Residue replacements in a nanobody that binds the nitrogen regulatory protein P-II

The target is the nitrogen regulatory protein P-II from Actinomycetes, possibly a single domain of it, and the binder is a nanobody. Residues are numbered sequentially along each chain, not by an antibody scheme.

Target sequence: MRDVKRIELVVESGVAGRFLGALDSLGLTHRTVIPGIYGRGQHGERGGDPFSTFDNTFVLVAVDPDRIDEVLLALRPLLESVGGMCLVSDAQSVRY
Starting binder sequence: QVKLEESGGGLVQAGGSLRLSCAASGSTFSLDIMGWFRQAPGKEREFVADISGSGDKIYYADSVKGRFTIYRDNYKNTVYLQMNSLKPEDTAVYYCNAVSYSLGAAYWGQGTQVTVSS

Computed backbone of the complex, before any changes:
């Protein structure tokens, strides 16, 4: 088993590409993307239409612990610009 | 340090067109994304479109897809927003935005007014 940082992003689907582009530029191409999830938007009034439940996208990526600060630095201006949720937790990657 | 200067705003009739320009100067080689946001009176700023530094990744807000086109001039550090089939709902101050992932920085222009009448 290998120690990792788990990053979970929930962002508006229309801007998910900005976040995926940032992860690509960092070489983090192995991630899980779940489009069309429901949630209250970080900009509540903008995403308040219940028929827009497919406005959010979930992204899961594991990052080596020594790279977490670099990755968060790249993500921060995106989150500040367009909003979103970003959770970081400690995890272990199970090697098969 | 990066400076962004918007131009091309103005008054236009519904159905008309405008082209916005955003010229970047300074340490522009580190910019990974440039794009446009807009803010109507009494509303939150909203995303419009962005384009990667290489030009190969382009994203639009649903409200502007098919009407607006973002593109960049590879030699001028300038991003354009061609706005066609304009609607009164497009009336807003349009802001240029640029992001550097490695610097963890976002840069904003001062905005250019777009007013779409009737």
């Amino acid at each position: 088993m290998r120690d990792v940082k788990r990053i979970e992003l929930v962002v508006e689907s229309g801007v998910a590409g900005r976040f995926l582009g940032a992860l690509d530029s960092l070489g983090l191409t192995h991630r899980t993307v779940i489009p069309g999830i429901y949630g209250r938007g970080q900009h509540g009034e903008r995403g308040g239409d219940p028929f827009s439940t497919f406005d959010n996208t979930f992204v899961l990526v594991a990052v080596d612990p020594d790279r977490i600060d670099e990755v968060l630095l790249a993500l921060r201006p995106l989150l500040e610009s367009v909003g979103g949720m970003c959770l970081v937790s400690d995890a272990q990657s199970v090697r098969y | 340090q990066v400076k962004l200067e918007e131009s091309g705003g103005g008054l236009v009739q519904a159905g008309g067109s405008l082209r916005l320009s955003c010229a970047a100067s300074g340490s522009t080689f580190s910019l990974d994304i440039m794009g446009w946001f807009r803010q109507a009176p009494g509303k939150e700023r909203e995303f419009v479109a962005d384009i990667s530094g290489s030009g190969d990744k382009i994203y639009y807000a649903d409200s502007v897809k098919g009407r607006f086109t973002i593109y960049r001039d590879n030699y001028k550090n300038t991003v354009y927003l061609q706005m066609n089939s304009l609607k009164p709902e497009d009336t807003a101050v349009y802001y240029c935005n640029a992001v550097s992932y490695s610097l963890g920085a976002a840069y904003w222009g001062q905005g250019t007014q777009v007013t779409v009448s009737s």

The structures and the changes in binding described here are all a computational model's predictions; none was observed in an experiment.

The first variant carries p.Val99Phe/p.Gly104Ile, both in CDR3 of the starting binder, which serves as the first template. Val99 packs against the target's Pro77 and Leu78, while Gly104 lies lightly against Leu73 and Pro77. Scoring p.Val99Phe/p.Gly104Ile suggests much poorer binding to the target, and the template stays as it was. The model no longer places the binder with confidence, so no new contacts can be read. Both side chains are larger than those they replace and may crowd the surface, though the pair cannot be separated.

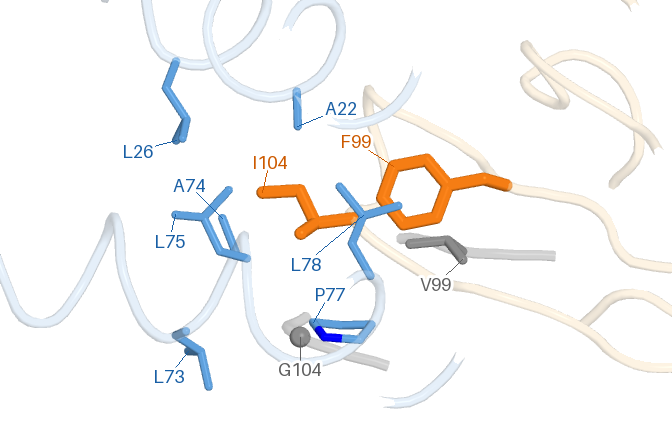
The p.Val99Phe/p.Gly104Ile replacements near the target's Ala74, Pro77 and Leu78, with old side chains in gray, new ones in orange and target residues in blue. Throughout, dashed lines are the polar contacts of just the one model drawn; the discussion ignores those that don't recur across predictions.

The next variant is p.Ala106Asn, late in CDR3. Ala106 makes only slight contact with the target's Pro77 and Ser81. Carrying p.Ala106Asn, the binder is predicted to form an interaction with the target that is far stronger than that of the template, and Asn106 is carried forward. Its side chain hydrogen-bonds to the backbone of Pro77 and to Glu80, and also packs against Pro77. Elsewhere, Phe47 of the binder now packs on Arg18, and the backbone of Gly104 bonds to Arg76. A polar amide probably suits this spot because it offers hydrogen bonds that alanine's methyl group cannot.

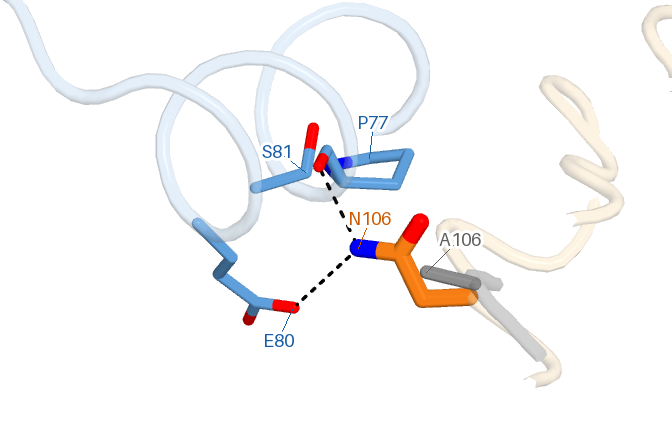
The p.Ala106Asn replacement beside the target's Pro77, Glu80 and Ser81.

In CDR2, p.Asp50Thr replaces an acidic residue that packs on the target's Arg18 and forms a salt bridge with it. The p.Asp50Thr variant, modelled in complex with the target, is seemingly a far weaker binder, and the template is kept. The binding pose becomes uncertain. Threonine is uncharged and cannot form the salt bridge, which is the likely reason.

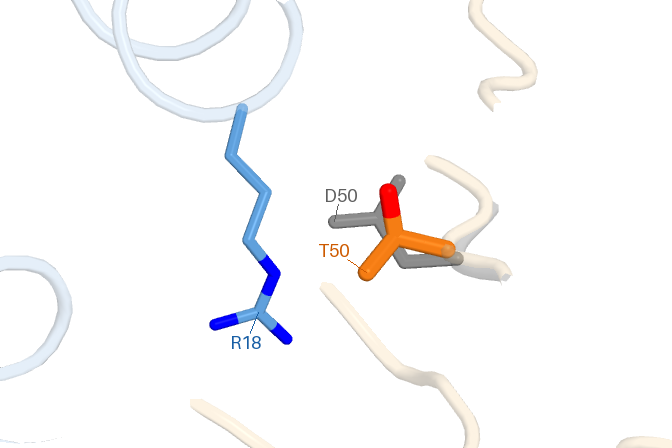
The p.Asp50Thr replacement, laid onto the template's pose, near the target's Arg18.

Two CDR3 residues change together in p.Ser102Arg/p.Asn106Glu. Ser102 only brushes the target's Leu73, whereas Asn106 holds its hydrogen bonds to the Pro77 backbone and Glu80. Checked p.Ser102Arg/p.Asn106Glu in silico; it looks like a severe binder downgrade, and neither replacement is kept. No dependable pose remains. A glutamate at 106 would bring negative charge close to the target's own Glu80, a plausible source of repulsion, but the part played by Arg102 is unknown.

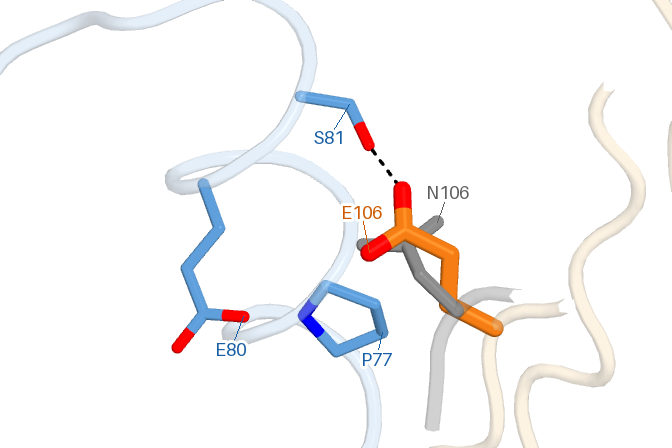
The p.Asn106Glu replacement beside the target's Pro77, Glu80 and Ser81.

Position 106 is replaced alone in p.Asn106Trp, which exchanges the same hydrogen-bonding amide for a large aromatic ring. On the matter of p.Asn106Trp, predicted binding suffers badly, and Asn106 stays. The model loses its confident placement of the binder. Tryptophan is much bulkier than asparagine, and probably does not fit where the smaller side chain does.

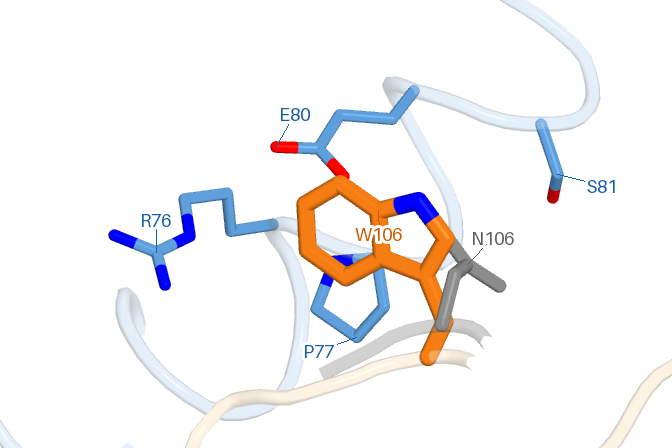
The p.Asn106Trp replacement, laid onto the template's pose, near the target's Arg76, Pro77 and Glu80.

The next variant, p.Gly104Asp, adds an acidic side chain in CDR3 where glycine has none. The backbone of Gly104 hydrogen-bonds to the target's Arg76. By prediction, p.Gly104Asp leaves the binder a much weaker binder, and the template is unchanged. The pose is again unreliable. A negative charge near Arg76 might have been expected to help, so charge alone does not account for the loss; the added bulk may matter more.

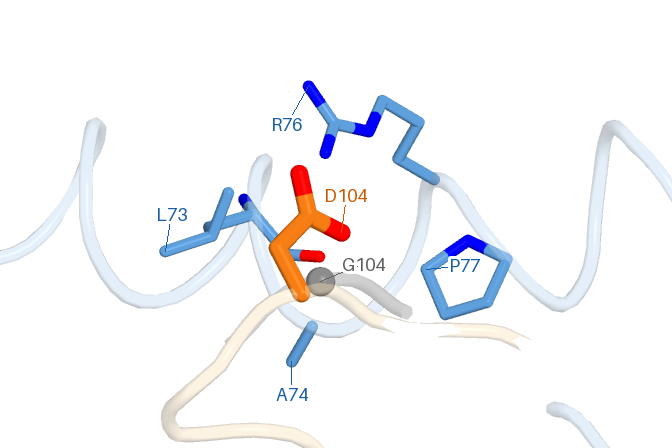
The p.Gly104Asp replacement, laid onto the template's pose, near the target's Leu73, Arg76 and Pro77.

Position 106 now receives a tyrosine, p.Asn106Tyr, in place of the asparagine that bonds to the Pro77 backbone and Glu80 and packs on Pro77. Scoring p.Asn106Tyr suggests much poorer binding to the target, so Asn106 remains. No trustworthy set of contacts emerges. Tyrosine keeps a polar group but places it on a large ring, and size is again the likeliest obstacle.

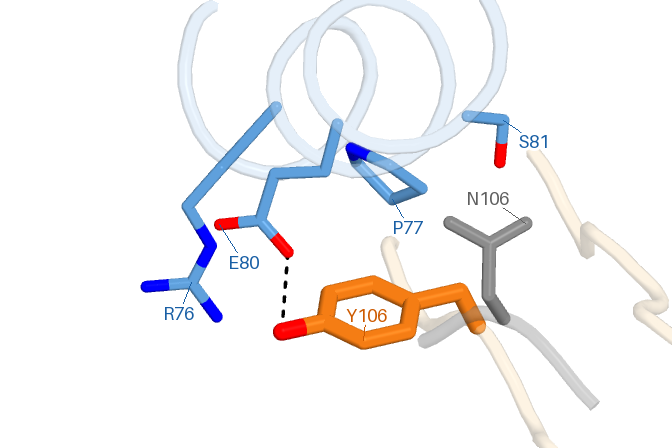
The p.Asn106Tyr replacement near the target's Arg76, Pro77 and Glu80.

The pair p.Tyr59Asn/p.Gly104Tyr spans two loops. Tyr59, in CDR2, packs on the target's Gly17 and Gly21; Gly104, in CDR3, bonds to Arg76 through its backbone. Carrying p.Tyr59Asn/p.Gly104Tyr, the binder is predicted to form an interaction with the target that is far weaker than that of the template, which is retained. The binding pose is lost to confidence. One replacement removes an aromatic ring from a packed position and the other adds one where there was no side chain; either could be responsible.

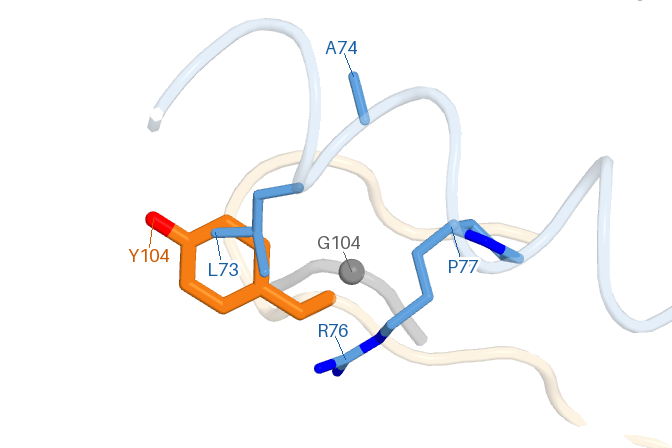
The p.Gly104Tyr replacement, laid onto the template's pose, near the target's Leu73, Arg76 and Pro77.

In p.Asn97Tyr/p.Ser102Gly, both residues belong to CDR3. Asn97 hydrogen-bonds to the target's Arg18, and Ser102 makes a faint contact with Leu73. The p.Asn97Tyr/p.Ser102Gly variant, modelled in complex with the target, is seemingly a far weaker binder, and the template stands. The contacts cannot be read with any confidence. Since Ser102 contributes little contact, the bulky tyrosine at 97 is the more likely culprit, though the pair does not prove it.

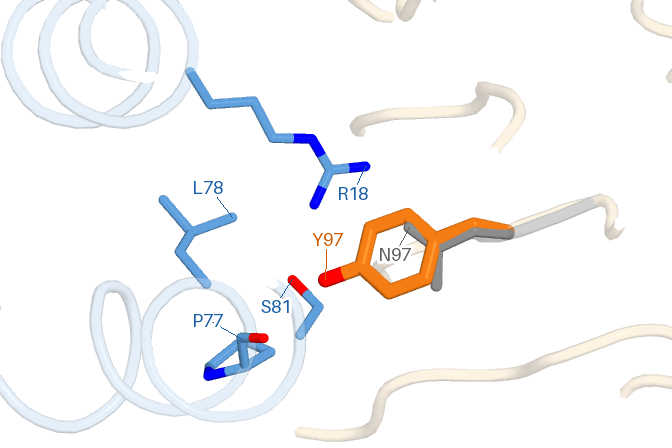
The p.Asn97Tyr replacement, laid onto the template's pose, near the target's Arg18, Pro77 and Leu78.

Tyr101, in CDR3, packs on the target's Ala22, Ser25 and Ala74, and p.Tyr101Lys replaces it with a charged, flexible chain. Checked p.Tyr101Lys in silico; it looks like a severe binder downgrade, and Tyr101 is kept. The model finds no secure placement. Lysine has no aromatic ring to lay against these small residues, and burying its charge there would probably be costly.

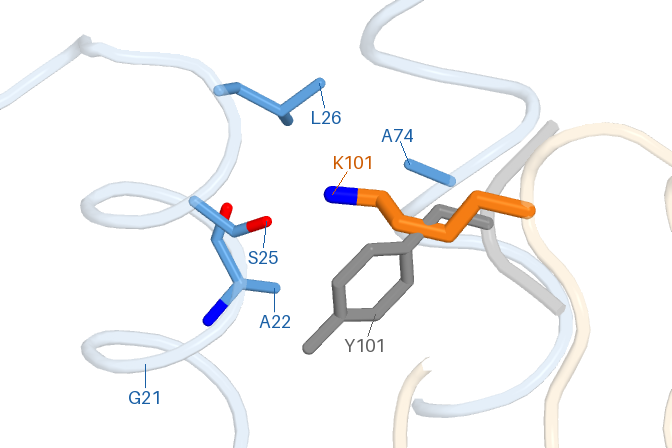
The p.Tyr101Lys replacement, laid onto the template's pose, near the target's Ala22, Ser25 and Ala74.

The variant p.Asp56Ser/p.Asn106Asp joins a CDR2 residue with no steady target contact to the CDR3 asparagine that bonds to the Pro77 backbone and Glu80. On the matter of p.Asp56Ser/p.Asn106Asp, predicted binding suffers badly, and both original residues stay. The pose cannot be trusted. Aspartate is close to asparagine in size but negatively charged, so repulsion from the target's Glu80 is a reasonable guess, with any effect of Ser56 left open.

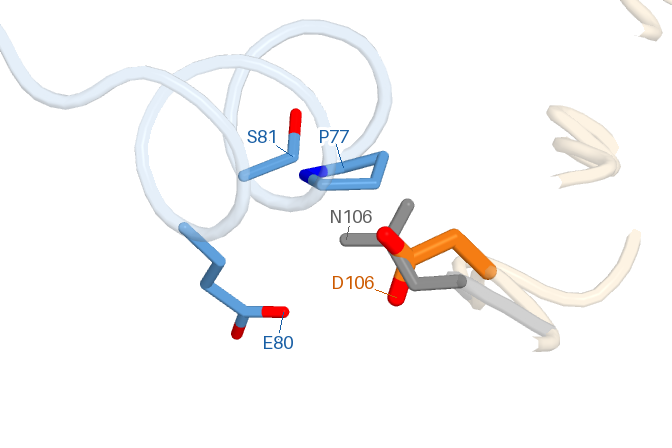
The p.Asn106Asp replacement, laid onto the template's pose, near the target's Pro77, Glu80 and Ser81.

The same kind of exchange, amide to acid, is made at position 97 by p.Asn97Asp, where the asparagine hydrogen-bonds to the target's Arg18. By prediction, p.Asn97Asp leaves the binder a much weaker binder, and Asn97 is retained. Here the new contacts are visible: Asp97 forms a salt bridge with Arg18, and Ile33 packs on that arginine. However, Phe37 loses its packing on Ser81, and Asn106 loses both its bond to the Pro77 backbone and its packing on Pro77. The new salt bridge apparently does not repay those losses.

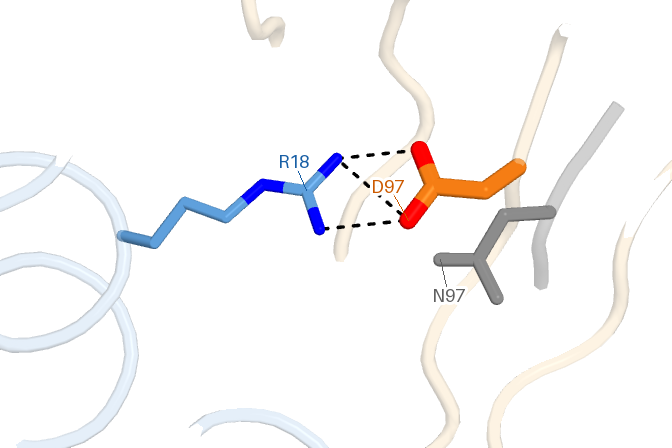
The p.Asn97Asp replacement beside the target's Arg18.

Two basic residues enter CDR3 together in p.Leu103Arg/p.Ala105Lys. Leu103 lies lightly against the target's Leu73 and Arg76, and Ala105 lightly against Pro77. Scoring p.Leu103Arg/p.Ala105Lys suggests better binding to the target, and both replacements are carried forward. Yet the contacts scarcely change: Arg103 still grazes Leu73, Lys105 still grazes Pro77, and Asn106 gives up its bond to Glu80. These contacts do not explain the gain, nor does the pair show which residue supplies it.

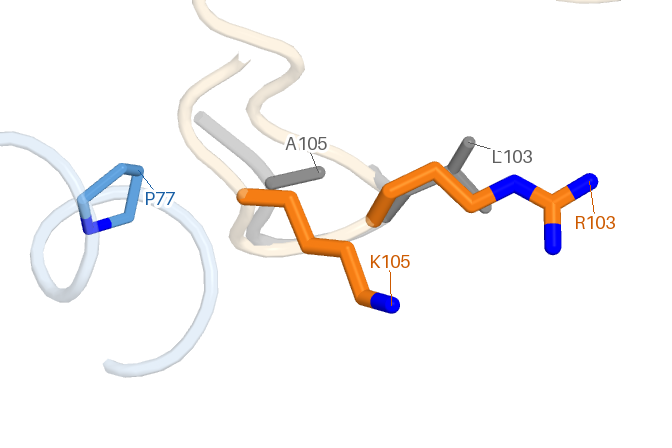
The p.Leu103Arg/p.Ala105Lys replacements near the target's Pro77.

Gly104 now sits loosely against the target's Leu73, Arg76 and Pro77, and p.Gly104Ser gives it a small polar side chain. Carrying p.Gly104Ser, the binder is predicted to form an interaction with the target that is weaker than that of the template, so the glycine stays. Ser104 nevertheless gains contacts, packing on Leu73 and hydrogen-bonding to its backbone and to Arg76. Ile33 also packs on Arg18, while Phe47 ceases to. The added bonds do not explain the poorer result; glycine's lack of a side chain may simply suit the spot better.

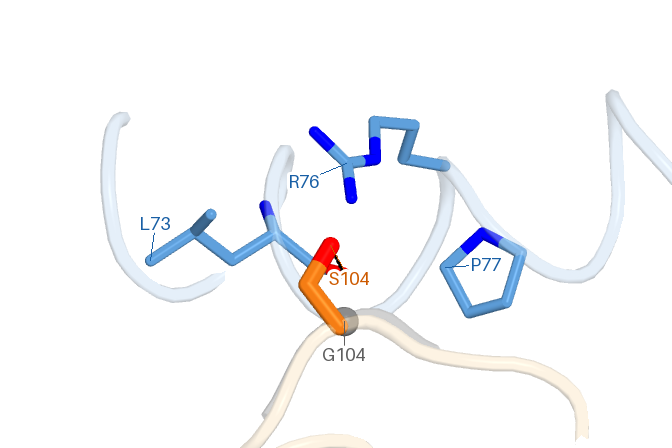
The p.Gly104Ser replacement beside the target's Leu73, Arg76 and Pro77.

A second replacement of the CDR3 tyrosine, p.Tyr101Ile, keeps a greasy side chain but removes the ring that packs on the target's Ala22, Ser25 and Ala74. The p.Tyr101Ile variant, modelled in complex with the target, is seemingly a far weaker binder, and Tyr101 stays. Ile101 still packs on Ala22 and Ala74 but not on Ser25. In CDR2, Lys57 no longer packs on Asp24, and Tyr59 loses its hydrogen bond to the Gly17 backbone. Isoleucine probably covers less of this surface than the broad aromatic ring.

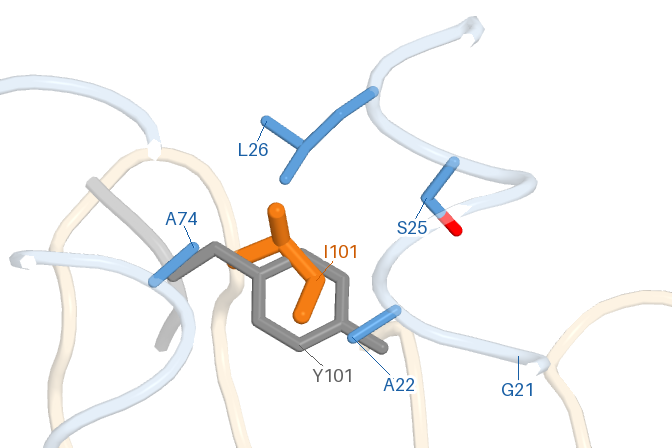
The p.Tyr101Ile replacement near the target's Ala22, Ser25 and Ala74.

In CDR1, p.Ile33Leu exchanges one aliphatic side chain for another of equal size but different branching. Ile33 touches the target's Arg18 and Leu78 only lightly. Checked p.Ile33Leu in silico; it looks like a binder upgrade, and Leu33 is carried forward. Its own contacts are as light as before. Tyr59 now packs on Arg18, but Phe37 and Asn97 lose their contacts with that arginine, and Lys57 loses its packing on Asp24. The contacts give no clear reason for the gain.

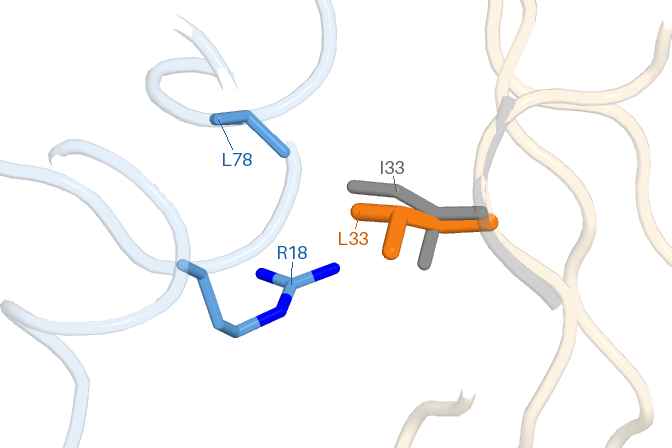
The p.Ile33Leu replacement near the target's Arg18 and Leu78.

The variant p.Arg103Leu restores the original leucine at position 103 in CDR3, leaving Lys105 in place. Arg103 does no more than graze the target's Leu73. On the matter of p.Arg103Leu, predicted binding is about unaffected, and the template keeps its arginine. Leu103 grazes Leu73 in the same way. With so little contact on either side, the charge at 103 seems to matter little.

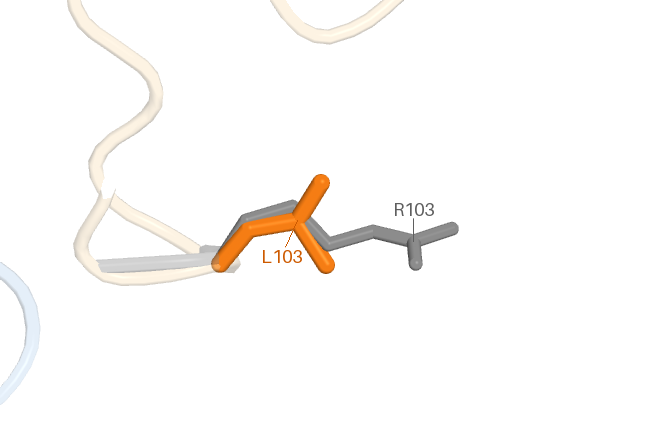
The p.Arg103Leu replacement, with no target residue close enough to be drawn.

Position 50 in CDR2 is revisited with p.Asp50Leu, which replaces the acid that forms a salt bridge with the target's Arg18. By prediction, p.Asp50Leu leaves the binder a much weaker binder, and Asp50 is retained. The model cannot settle on a pose. Leucine, like threonine, carries no charge to pair with the arginine.

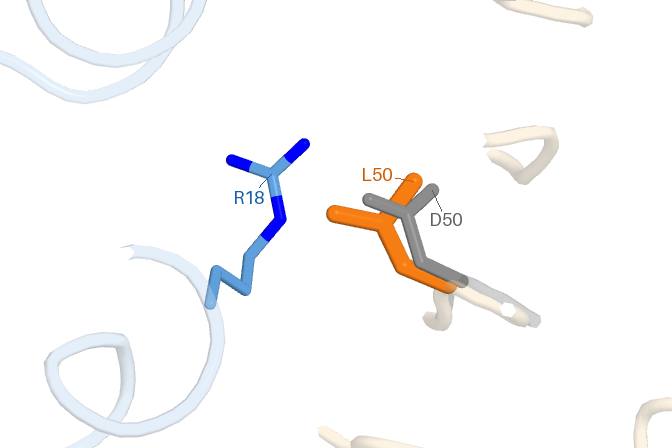
The p.Asp50Leu replacement, laid onto the template's pose, near the target's Arg18.

At position 106, p.Asn106Val swaps the amide for a compact greasy side chain. Asn106 bonds to the Pro77 backbone and packs on Pro77. Scoring p.Asn106Val suggests much poorer binding to the target, and Asn106 stays. Val106 keeps the packing on Pro77 but not the hydrogen bond. Phe37 and Asn97 regain contact with Arg18, while Tyr59 loses it. The missing hydrogen bond is the likely reason, since valine has no polar group to replace it.

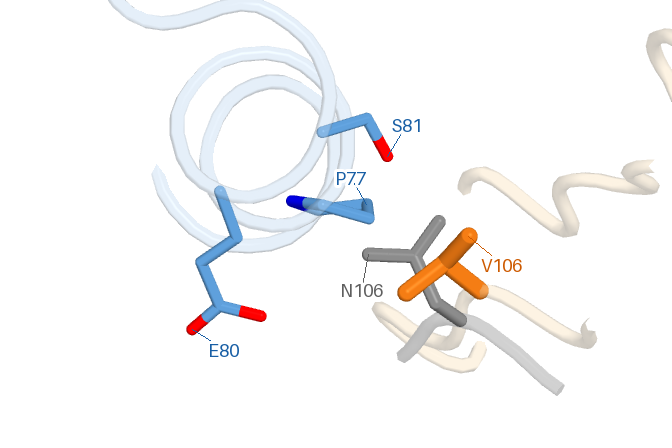
The p.Asn106Val replacement beside the target's Pro77, Glu80 and Ser81.

The best design overall is therefore the template carrying p.Ile33Leu/p.Leu103Arg/p.Ala105Lys/p.Ala106Asn, predicted to bind far better than the starting binder.

Final binder sequence: QVKLEESGGGLVQAGGSLRLSCAASGSTFSLDLMGWFRQAPGKEREFVADISGSGDKIYYADSVKGRFTIYRDNYKNTVYLQMNSLKPEDTAVYYCNAVSYSRGKNYWGQGTQVTVSS

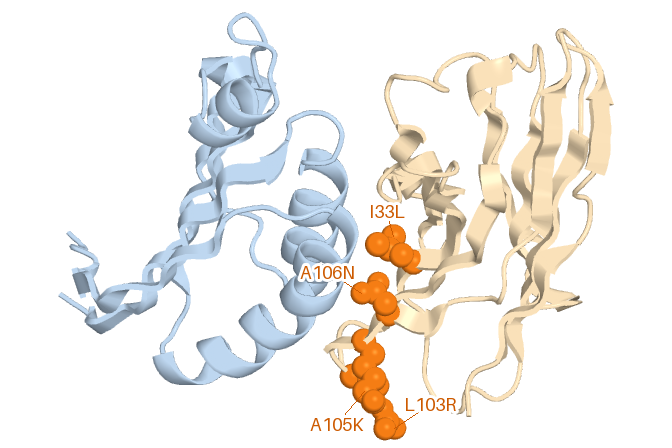
The whole final complex, with the target in pale blue, the binder in pale orange and the side chains that differ from the start as orange spheres.

For this target, the predictions favor a binder that meets Arg18 with an acid and the Pro77 region with a compact amide. Asp50 supplies the acid, and neither uncharged replacement is tolerated. Asn106 supplies the amide: valine and the large aromatic rings each fare much worse, as do the acids, although those were tried only alongside other replacements. Position 101 calls for an aromatic side chain over Ala22, Ser25 and Ala74, since neither lysine nor isoleucine serves.

Gly104 is best left bare, because even serine, with its extra hydrogen bonds, is predicted to weaken binding. Asn97 should not become an acid, despite the salt bridge this gains. Leucine at 33 is modestly favored over isoleucine. The benefit of the two basic residues at 103 and 105 is less settled: arginine at 103 appears dispensable, which points towards Lys105, but that lysine was never tested alone. Tyr59 and Val99 pack on the target and are sensibly kept, though each was replaced only together with Gly104. Above all, a new contact is not a gain if it costs those already holding the interface.